The target is a TNase-like domain-containing protein.

Target sequence: MFRFNAQLVRVVDGDTIDADIELGFSVFMRDRIRLMGIDTPESRTRNLQEKSWGLAAKHRLIELLAETNGEFTLVTEDMEKGKFGRVLGTIEINGKDANQTLIEENLAIPYEGGNKDESRTKFGVMELWNTDYENPQEHEDDHEHGDENPEAHIDWHEH

Starting minibinder: MSEELEEEIKKAFEKAKELAKKDLAKGQEYLLDFMQELLASGFFNKEVAERVRKMYDELIEIAEQ

The predicted pose of the binder on its target:
Amino acid sequence: MFRFNAQLVRVVDGDTIDADIELGFSVFMRDRIRLMGIDTPESRTRNLQEKSWGLAAKHRLIELLAETNGEFTLVTEDMEKGKFGRVLGTIEINGKDANQTLIEENLAIPYEGGNKDESRTKFGVMELWNTDYENPQEHEDDHEHGDENPEAHIDWHEH
Amino acid sequence: MSEELEEEIKKAFEKAKELAKKDLAKGQEYLLDFMQELLASGFFNKEVAERVRKMYDELIEIAEQ
Repeated sequence: MFRFNAQLVRVVDGDTIDADIELGFSVFMRDRIRLMGIDTPESRTRNLQEKSWGLAAKHRLIELLAETNGEFTLVTEDMEKGKFGRVLGTIEINGKDANQTLIEENLAIPYEGGNKDESRTKFGVMELWNTDYENPQEHEDDHEHGDENPEAHIDWHEH
Repeated sequence: MSEELEEEIKKAFEKAKELAKKDLAKGQEYLLDFMQELLASGFFNKEVAERVRKMYDELIEIAEQ
């Protein structure tokens, strides 16, 4: 396994990002990274239910990367691009595996290739990802219960 | 947080709400693009992330009206 410091350029989808990968000697490579070993719901589908889950996965990946201002460690077996022109890797943020975090939150499943529908059935998400997404954790940034700052100004500031 | 950033966040949410009334996913996509622009510009932090999370979830309610 190889480990590289990297800086997010853009989250493309729940399982795909663009990043600047530091190769050493002040050399960087801008490339597209596929999150290794997972499958996420599609965000570009006509199935509105699956799409809601796909956008939720994308949103969550952005949030995870935002914790470190887009800085992460790419963990990969090979920097060579596969047939699809993407580097396969694990996104590690503050020592935590973001690929695994998405799985734990039902926004991804383990996937090593093969039939996606069979994998989704095996891991019990075929039916789930055919429902409208609901955030299972309502936002819990208010440490004080009953903080009701609903106006745009207060909502922007309240944390 | 600067007054300019607060104004930009408010404008983005108003636009996302307009889009979500017609097509929820369009509003959500707009808001996620906005989040990424803030991150790329160095303006995204935990406070902003929580605010955007609330806005994202609120779009669902708005689309149902």

All structures, and all gains, losses and ties described here, are computed rather than measured.

The first step is Leu32→Asp/Leu39→Gln, which the model estimates to diminish binding sharply. Both leucines sit on binder helix 2, where Leu32 rests against the target's Lys58, His59 and Ile62, and Leu39 against its Ala66 and Asn69. The variant cannot be placed reliably. Burying polar groups in place of leucines is probably costly, though the two effects cannot be separated.

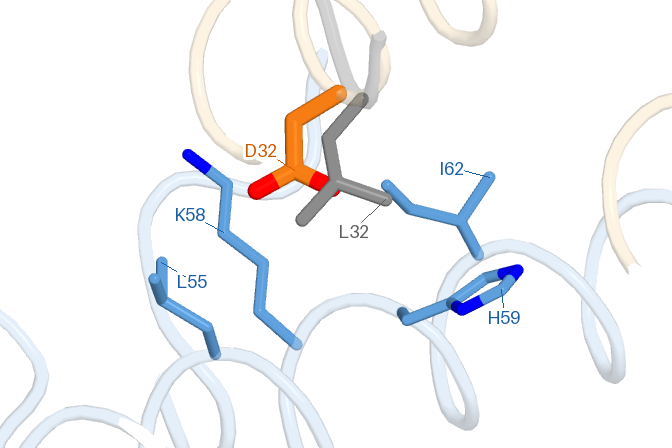
Leu32→Asp overlaid on the parent's pose (old side chain gray, new orange), with target Leu55, Lys58, His59 and Ile62 in blue. In every panel, a dashed line is a polar contact in that particular model; some don't hold up in repeat predictions, and the text doesn't count them.

With Ile9→Val/Gln28→Lys, predicted binding weakens greatly. Binder position 9, on helix 1, makes no lasting target contact in either form. On helix 2, Gln28 only grazes target Leu55, while Lys28 settles against it. That added contact does not explain the loss, and the starting design remains the parent sequence.

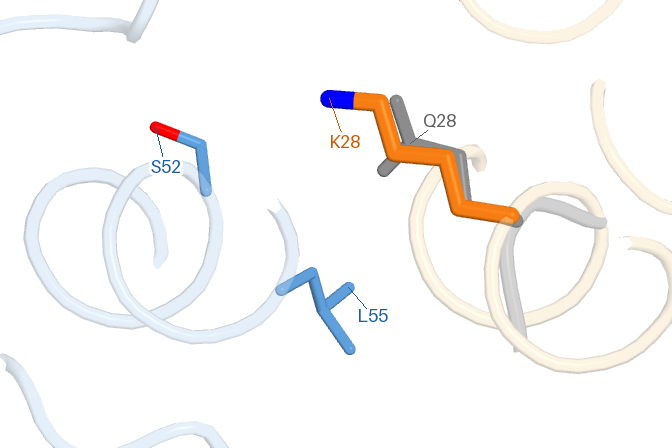
Gln28→Lys beside target Ser52 and Leu55.

Given Lys10→Arg/Tyr56→Lys, the binder is expected to bind less readily. Position 10 stays off the interface. On helix 3, Lys56 keeps the tyrosine's contact with target His59 and adds a hydrogen bond to it, but the pose shifts and binder Arg53 loses both its hydrogen bond and its packing there. The rearrangement may cost more than it returns.

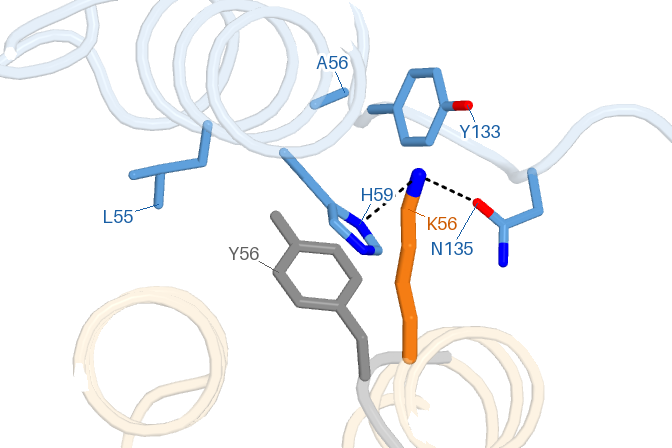
Tyr56→Lys with target Leu55, Ala56, His59, Tyr133 and Asn135.

Set against the parent sequence, Tyr30→Lys/Arg51→Lys is indistinguishable in modelled binding. Neither position, on binder helices 2 and 3 respectively, holds a steady target contact before or after. Binder Glu61 comes near the like-charged target Glu138 without an evident penalty. The mutations are not kept.

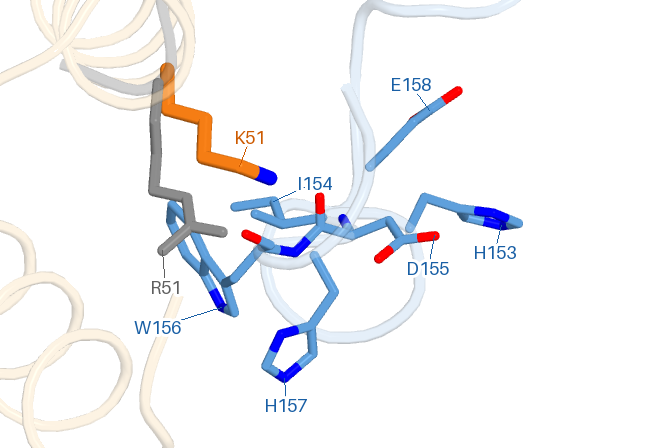
Arg51→Lys with target residues His153 through Glu158.

The Glu47→Ile/Arg53→Leu substitution strongly reduces predicted affinity. Position 47 does not engage the target, but Arg53, on helix 3, hydrogen-bonds to target His59 and forms a salt bridge with target Glu63. Leucine still touches both, bonding to the histidine through backbone, yet cannot pair with a charge. Losing the bridge is a plausible cause, along with a shifted pose that pulls binder Leu32 and Gln36 off target Ile62.

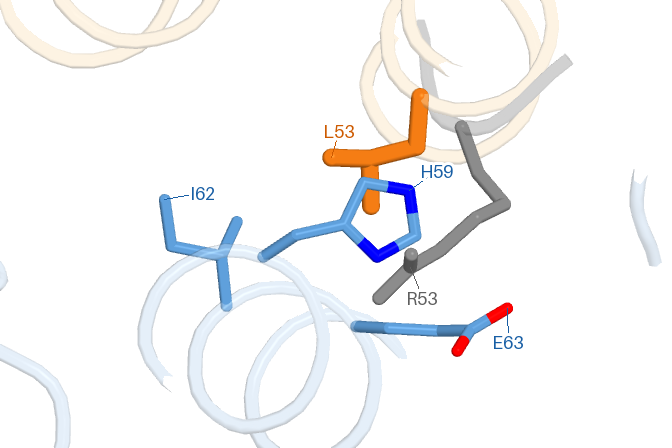
Arg53→Leu, with the old binder overlaid on the new pose, near target His59, Ile62 and Glu63.

The model estimates that Phe44→Leu/Val52→Phe boosts binding. In the binder's loop, Leu44 covers target Ala66 as the phenylalanine did. On helix 3, Phe52 brushes target His59, where valine had no steady contact. Such small differences do not clearly explain the gain, and neither mutation can take the credit alone. Both enter the parent sequence.

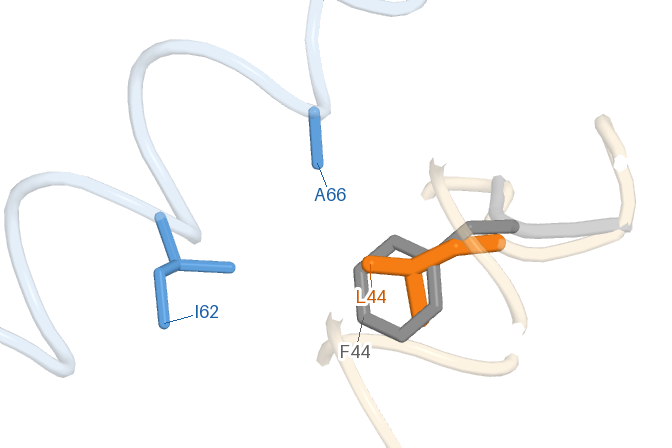
Phe44→Leu next to target Ile62 and Ala66.

With Met35→His/Gln36→Thr, computed binding falls steeply. In the parent's helix 2, Met35 lies across target His59 and Ile62, and Gln36 hydrogen-bonds to the backbone of target Val11. His35 hardly reaches Ile62, and the shorter Thr36 leans on target Arg10 with no such bond. The binder moves, and its Leu39 leaves target Ala66 and Asn69. The reach of the original side chains seems to matter.

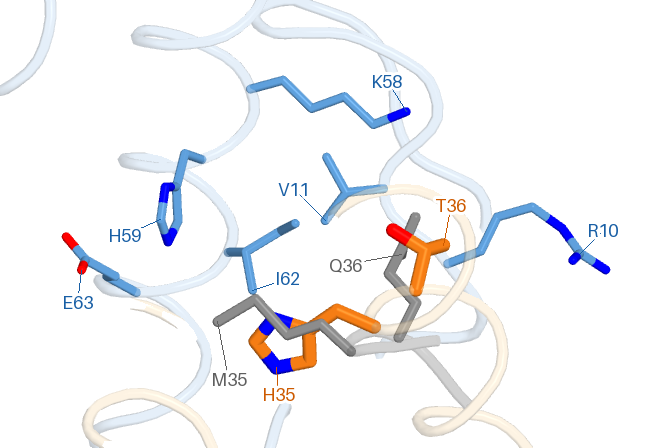
Met35→His/Gln36→Thr among target Arg10, Val11, Lys58, His59, Ile62 and Glu63.

Carrying Tyr56→Lys/Asp57→Val, the binder is predicted to bind about as before. Lys56 still contacts target His59, and Val57 touches target Asn135 without the aspartate's hydrogen bond. That bond therefore looks dispensable, and the effect of Lys56 appears to depend on the sequence around it. The parent sequence is unchanged.

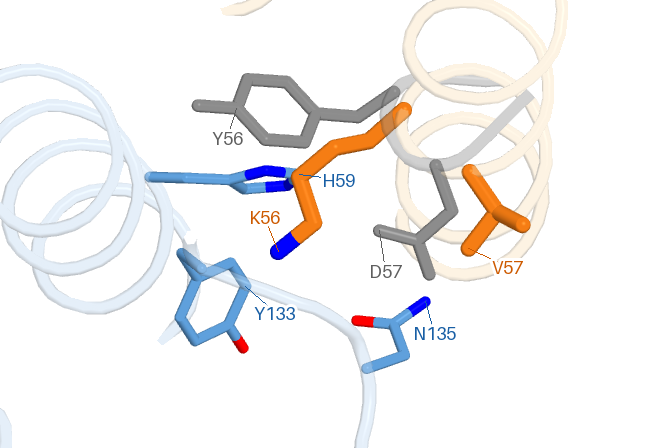
Tyr56→Lys/Asp57→Val, with the old binder overlaid on the new pose, near target His59, Tyr133 and Asn135.

Compared with the parent sequence, Leu32→His/Arg53→Ile is far inferior in predicted binding. No dependable pose emerges, so only the old contacts can guide us. A polar ring replaces the leucine lying against target Lys58, His59 and Ile62, while isoleucine cannot form the salt bridge to target Glu63. Either change could be responsible.

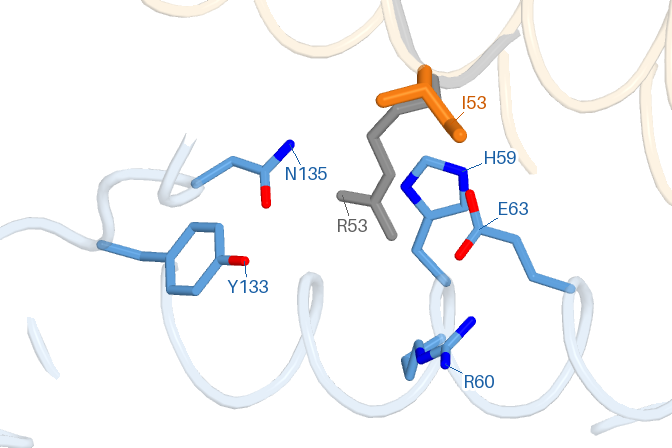
Arg53→Ile overlaid on the parent's pose, with target His59, Arg60, Glu63, Tyr133 and Asn135.

The Met35→Phe/Asp57→Glu substitution greatly reduces modelled affinity. Phe35 keeps the methionine's contacts with target His59 and Ile62 and extends to target Glu63 and Ala66, while Glu57 preserves the hydrogen bond to target Asn135. These contacts do not account for the drop. Perhaps a rigid ring fits against the target helix less comfortably than a flexible methionine.

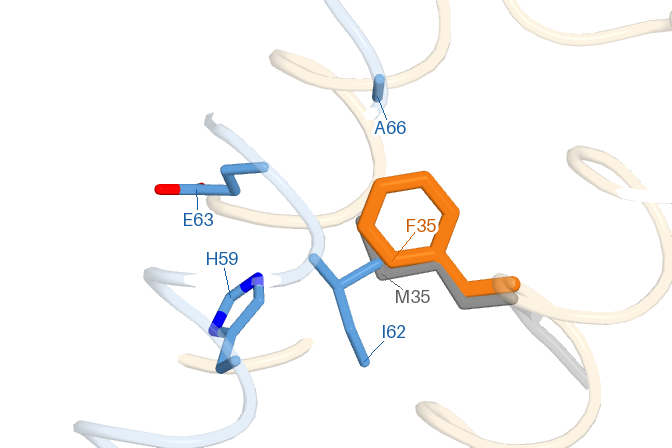
Met35→Phe against target His59, Ile62, Glu63 and Ala66.

For Ala25→Asp/Asp57→Gln, the model estimates essentially no change in binding. Asp25, on helix 2, adds a salt bridge to target Lys51, which alanine merely touched. Gln57 gives up the hydrogen bond to target Asn135 and only skims it. The effects may cancel, or both may be small, as is common for polar contacts that compete with water. Neither mutation is carried forward.

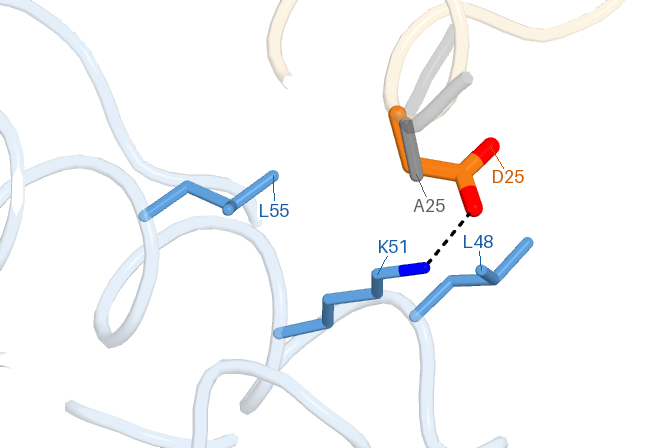
Ala25→Asp near target Leu48, Lys51 and Leu55.

With Tyr56→Lys/Gln65→Arg, predicted binding weakens. The binder's terminal residue has no stable target contact either way. Lys56 stays against target His59, while binder Arg53 stops packing on that histidine and approaches the positively charged target Arg60. Both changes also occur in the neutral Tyr56→Lys/Asp57→Val step, so they cannot be the whole explanation. Still, none of these Lys56 variants beats its parent.

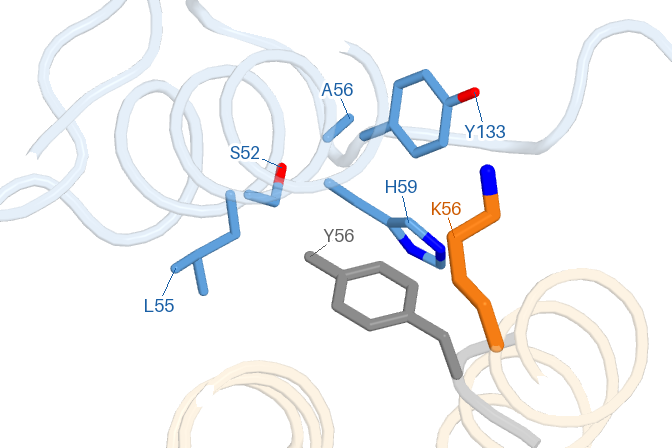
Tyr56→Lys with target Ser52, Leu55, Ala56, His59 and Tyr133.

After Arg53→Glu/Asp57→Leu, the binder is expected to bind far less readily. The charge reversal replaces the salt bridge to target Glu63 with two neighbouring carboxylates, and position 53 no longer hydrogen-bonds to target His59. Leu57 touches target Asn135 without bonding to it. Since earlier steps tolerate the loss of that bond, repulsion at position 53 is the likelier cause.

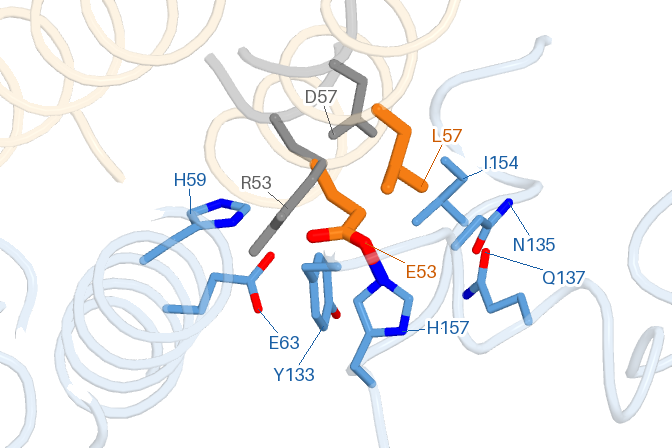
Arg53→Glu/Asp57→Leu with target residues including His59, Glu63, Tyr133 and Asn135.

Set beside the parent sequence, Leu32→Ser/Arg53→His is much inferior in computed binding, and the model finds no convincing placement for it. Serine is too small and polar to reproduce the leucine's packing against target Lys58, His59 and Ile62. Histidine, usually uncharged, is unlikely to retain the arginine's salt bridge to target Glu63. This step alone cannot say which matters more.

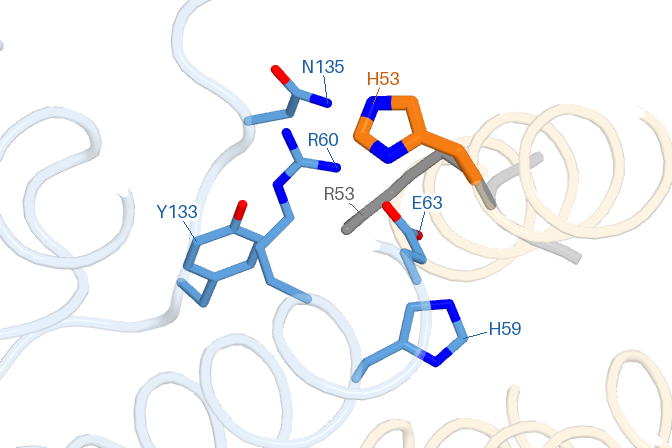
Arg53→His with target His59, Arg60, Glu63, Tyr133 and Asn135.

The Gln36→Lys/Phe52→Thr substitution severely reduces predicted affinity, again leaving the pose uncertain. In the parent, Gln36 bonds to the backbone of target Val11 and nestles against target Ile62, whereas Phe52 only grazes target His59. Lysine would remove the amide and put a positive charge near target Arg10 and Lys58. Threonine, a poor helix former, might also unsettle binder helix 3.

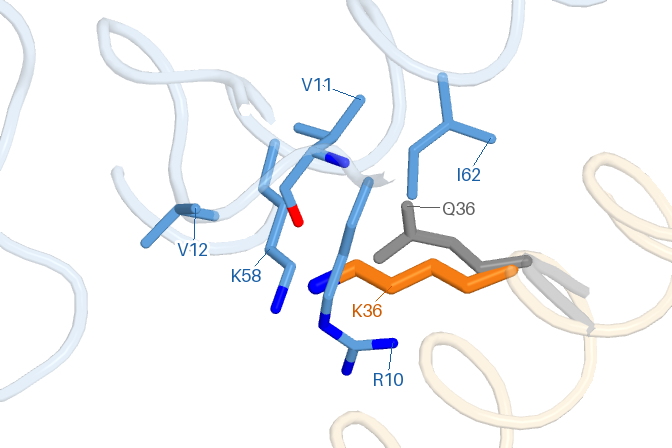
Gln36→Lys overlaid on the parent's pose, with target Arg10, Val11, Val12, Lys58 and Ile62.

The model estimates that Asp33→Glu/Arg53→His leaves binding about the same. On helix 2, the longer Glu33 keeps the salt bridge to target Arg10 and adds one to target Lys58. His53 contacts target His59 and hydrogen-bonds to target Glu63 in place of the salt bridge. Histidine may be an adequate polar partner, or Glu33 may compensate. This tolerance points to Ser32 as the likelier problem in Leu32→Ser/Arg53→His. The parent sequence stays as it is.

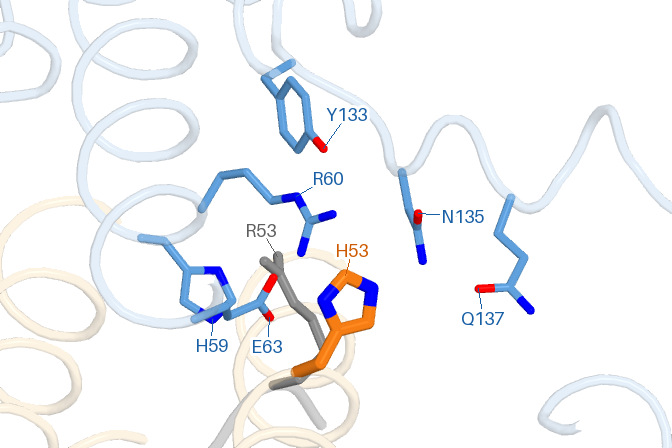
Arg53→His among target His59, Arg60, Glu63, Tyr133, Asn135 and Gln137.

With Leu39→Tyr/Tyr56→Phe, predicted binding improves. Leu39 touched target Leu8, Ala66 and Asn69. Tyr39 instead lies against target Leu8, Val9 and Gly70, hydrogen-bonding to target Gln7 and the Leu8 backbone. A ring tipped with a hydroxyl seems well suited to this strand. Phe56 retains the contact with target His59.

The pose also shifts, bringing binder Asp23 onto target Leu48 and binder Leu24 onto target Ser52 and Tyr133, while binder Asp57 loses its hydrogen bond to target Asn135. The gain belongs to the pair of mutations, and both are kept.

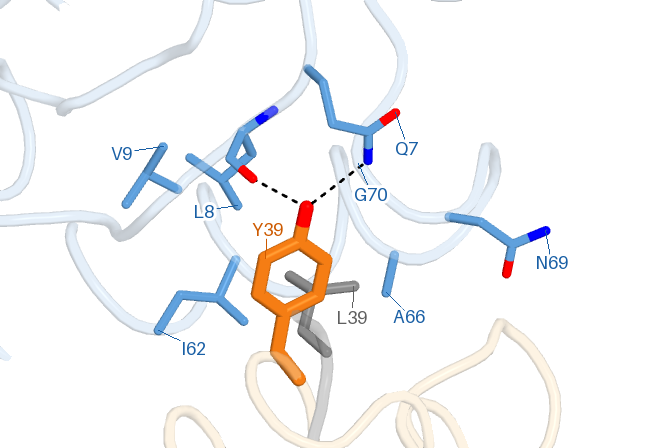
Leu39→Tyr with target Gln7, Leu8, Val9, Ile62, Ala66, Asn69 and Gly70.

The best design overall carries Leu39→Tyr/Phe44→Leu/Val52→Phe/Tyr56→Phe. It is predicted to bind far better than the starting design, with a confidently modelled interface.

Final sequence: MSEELEEEIKKAFEKAKELAKKDLAKGQEYLLDFMQELYASGFLNKEVAERFRKMFDELIEIAEQ

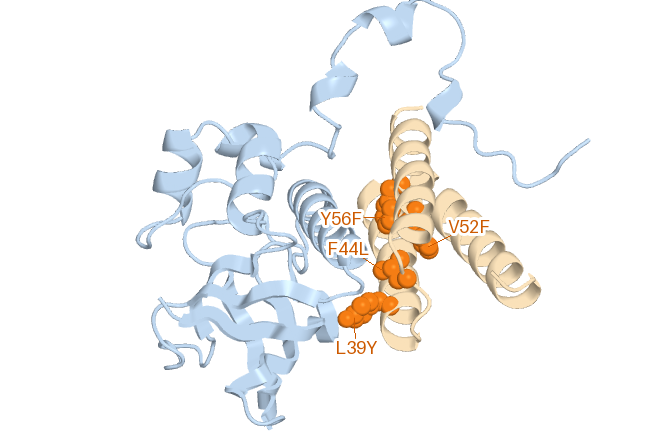
The final complex, with the target pale blue, the binder pale orange and side chains that differ from the start as orange spheres.

For this target, the predictions favor a binder whose helix 2 lays nonpolar side chains along the target helix bearing Leu55, Lys58, His59 and Ile62. Leucine at binder position 32 and flexible methionine at 35 form the centre of that patch, with glutamine at 36 reaching the backbone of target Val11. On helix 3, position 53 appears to need a polar partner for target Glu63: arginine, or histidine when accompanied by binder Glu33.

Around that centre, the favored additions come in pairs. Tyrosine at binder position 39, packing and hydrogen-bonding along the target's Gln7 to Val9 strand, comes with phenylalanine at 56 against target His59. Leucine at 44, over target Ala66, comes with phenylalanine at 52.

The predictions argue against polar or charged residues at binder position 32, rings at 35, threonine or lysine at 36, and aliphatic or acidic residues at 53, although each warning is inferred from paired mutations. Lysine at 56 shows no benefit, and the hydrogen bond from position 57 looks optional. Variants with extra salt bridges from positions 25 or 33 only tie with their parent, so preserving the central packing and the bonds to the target backbone looks like the better priority.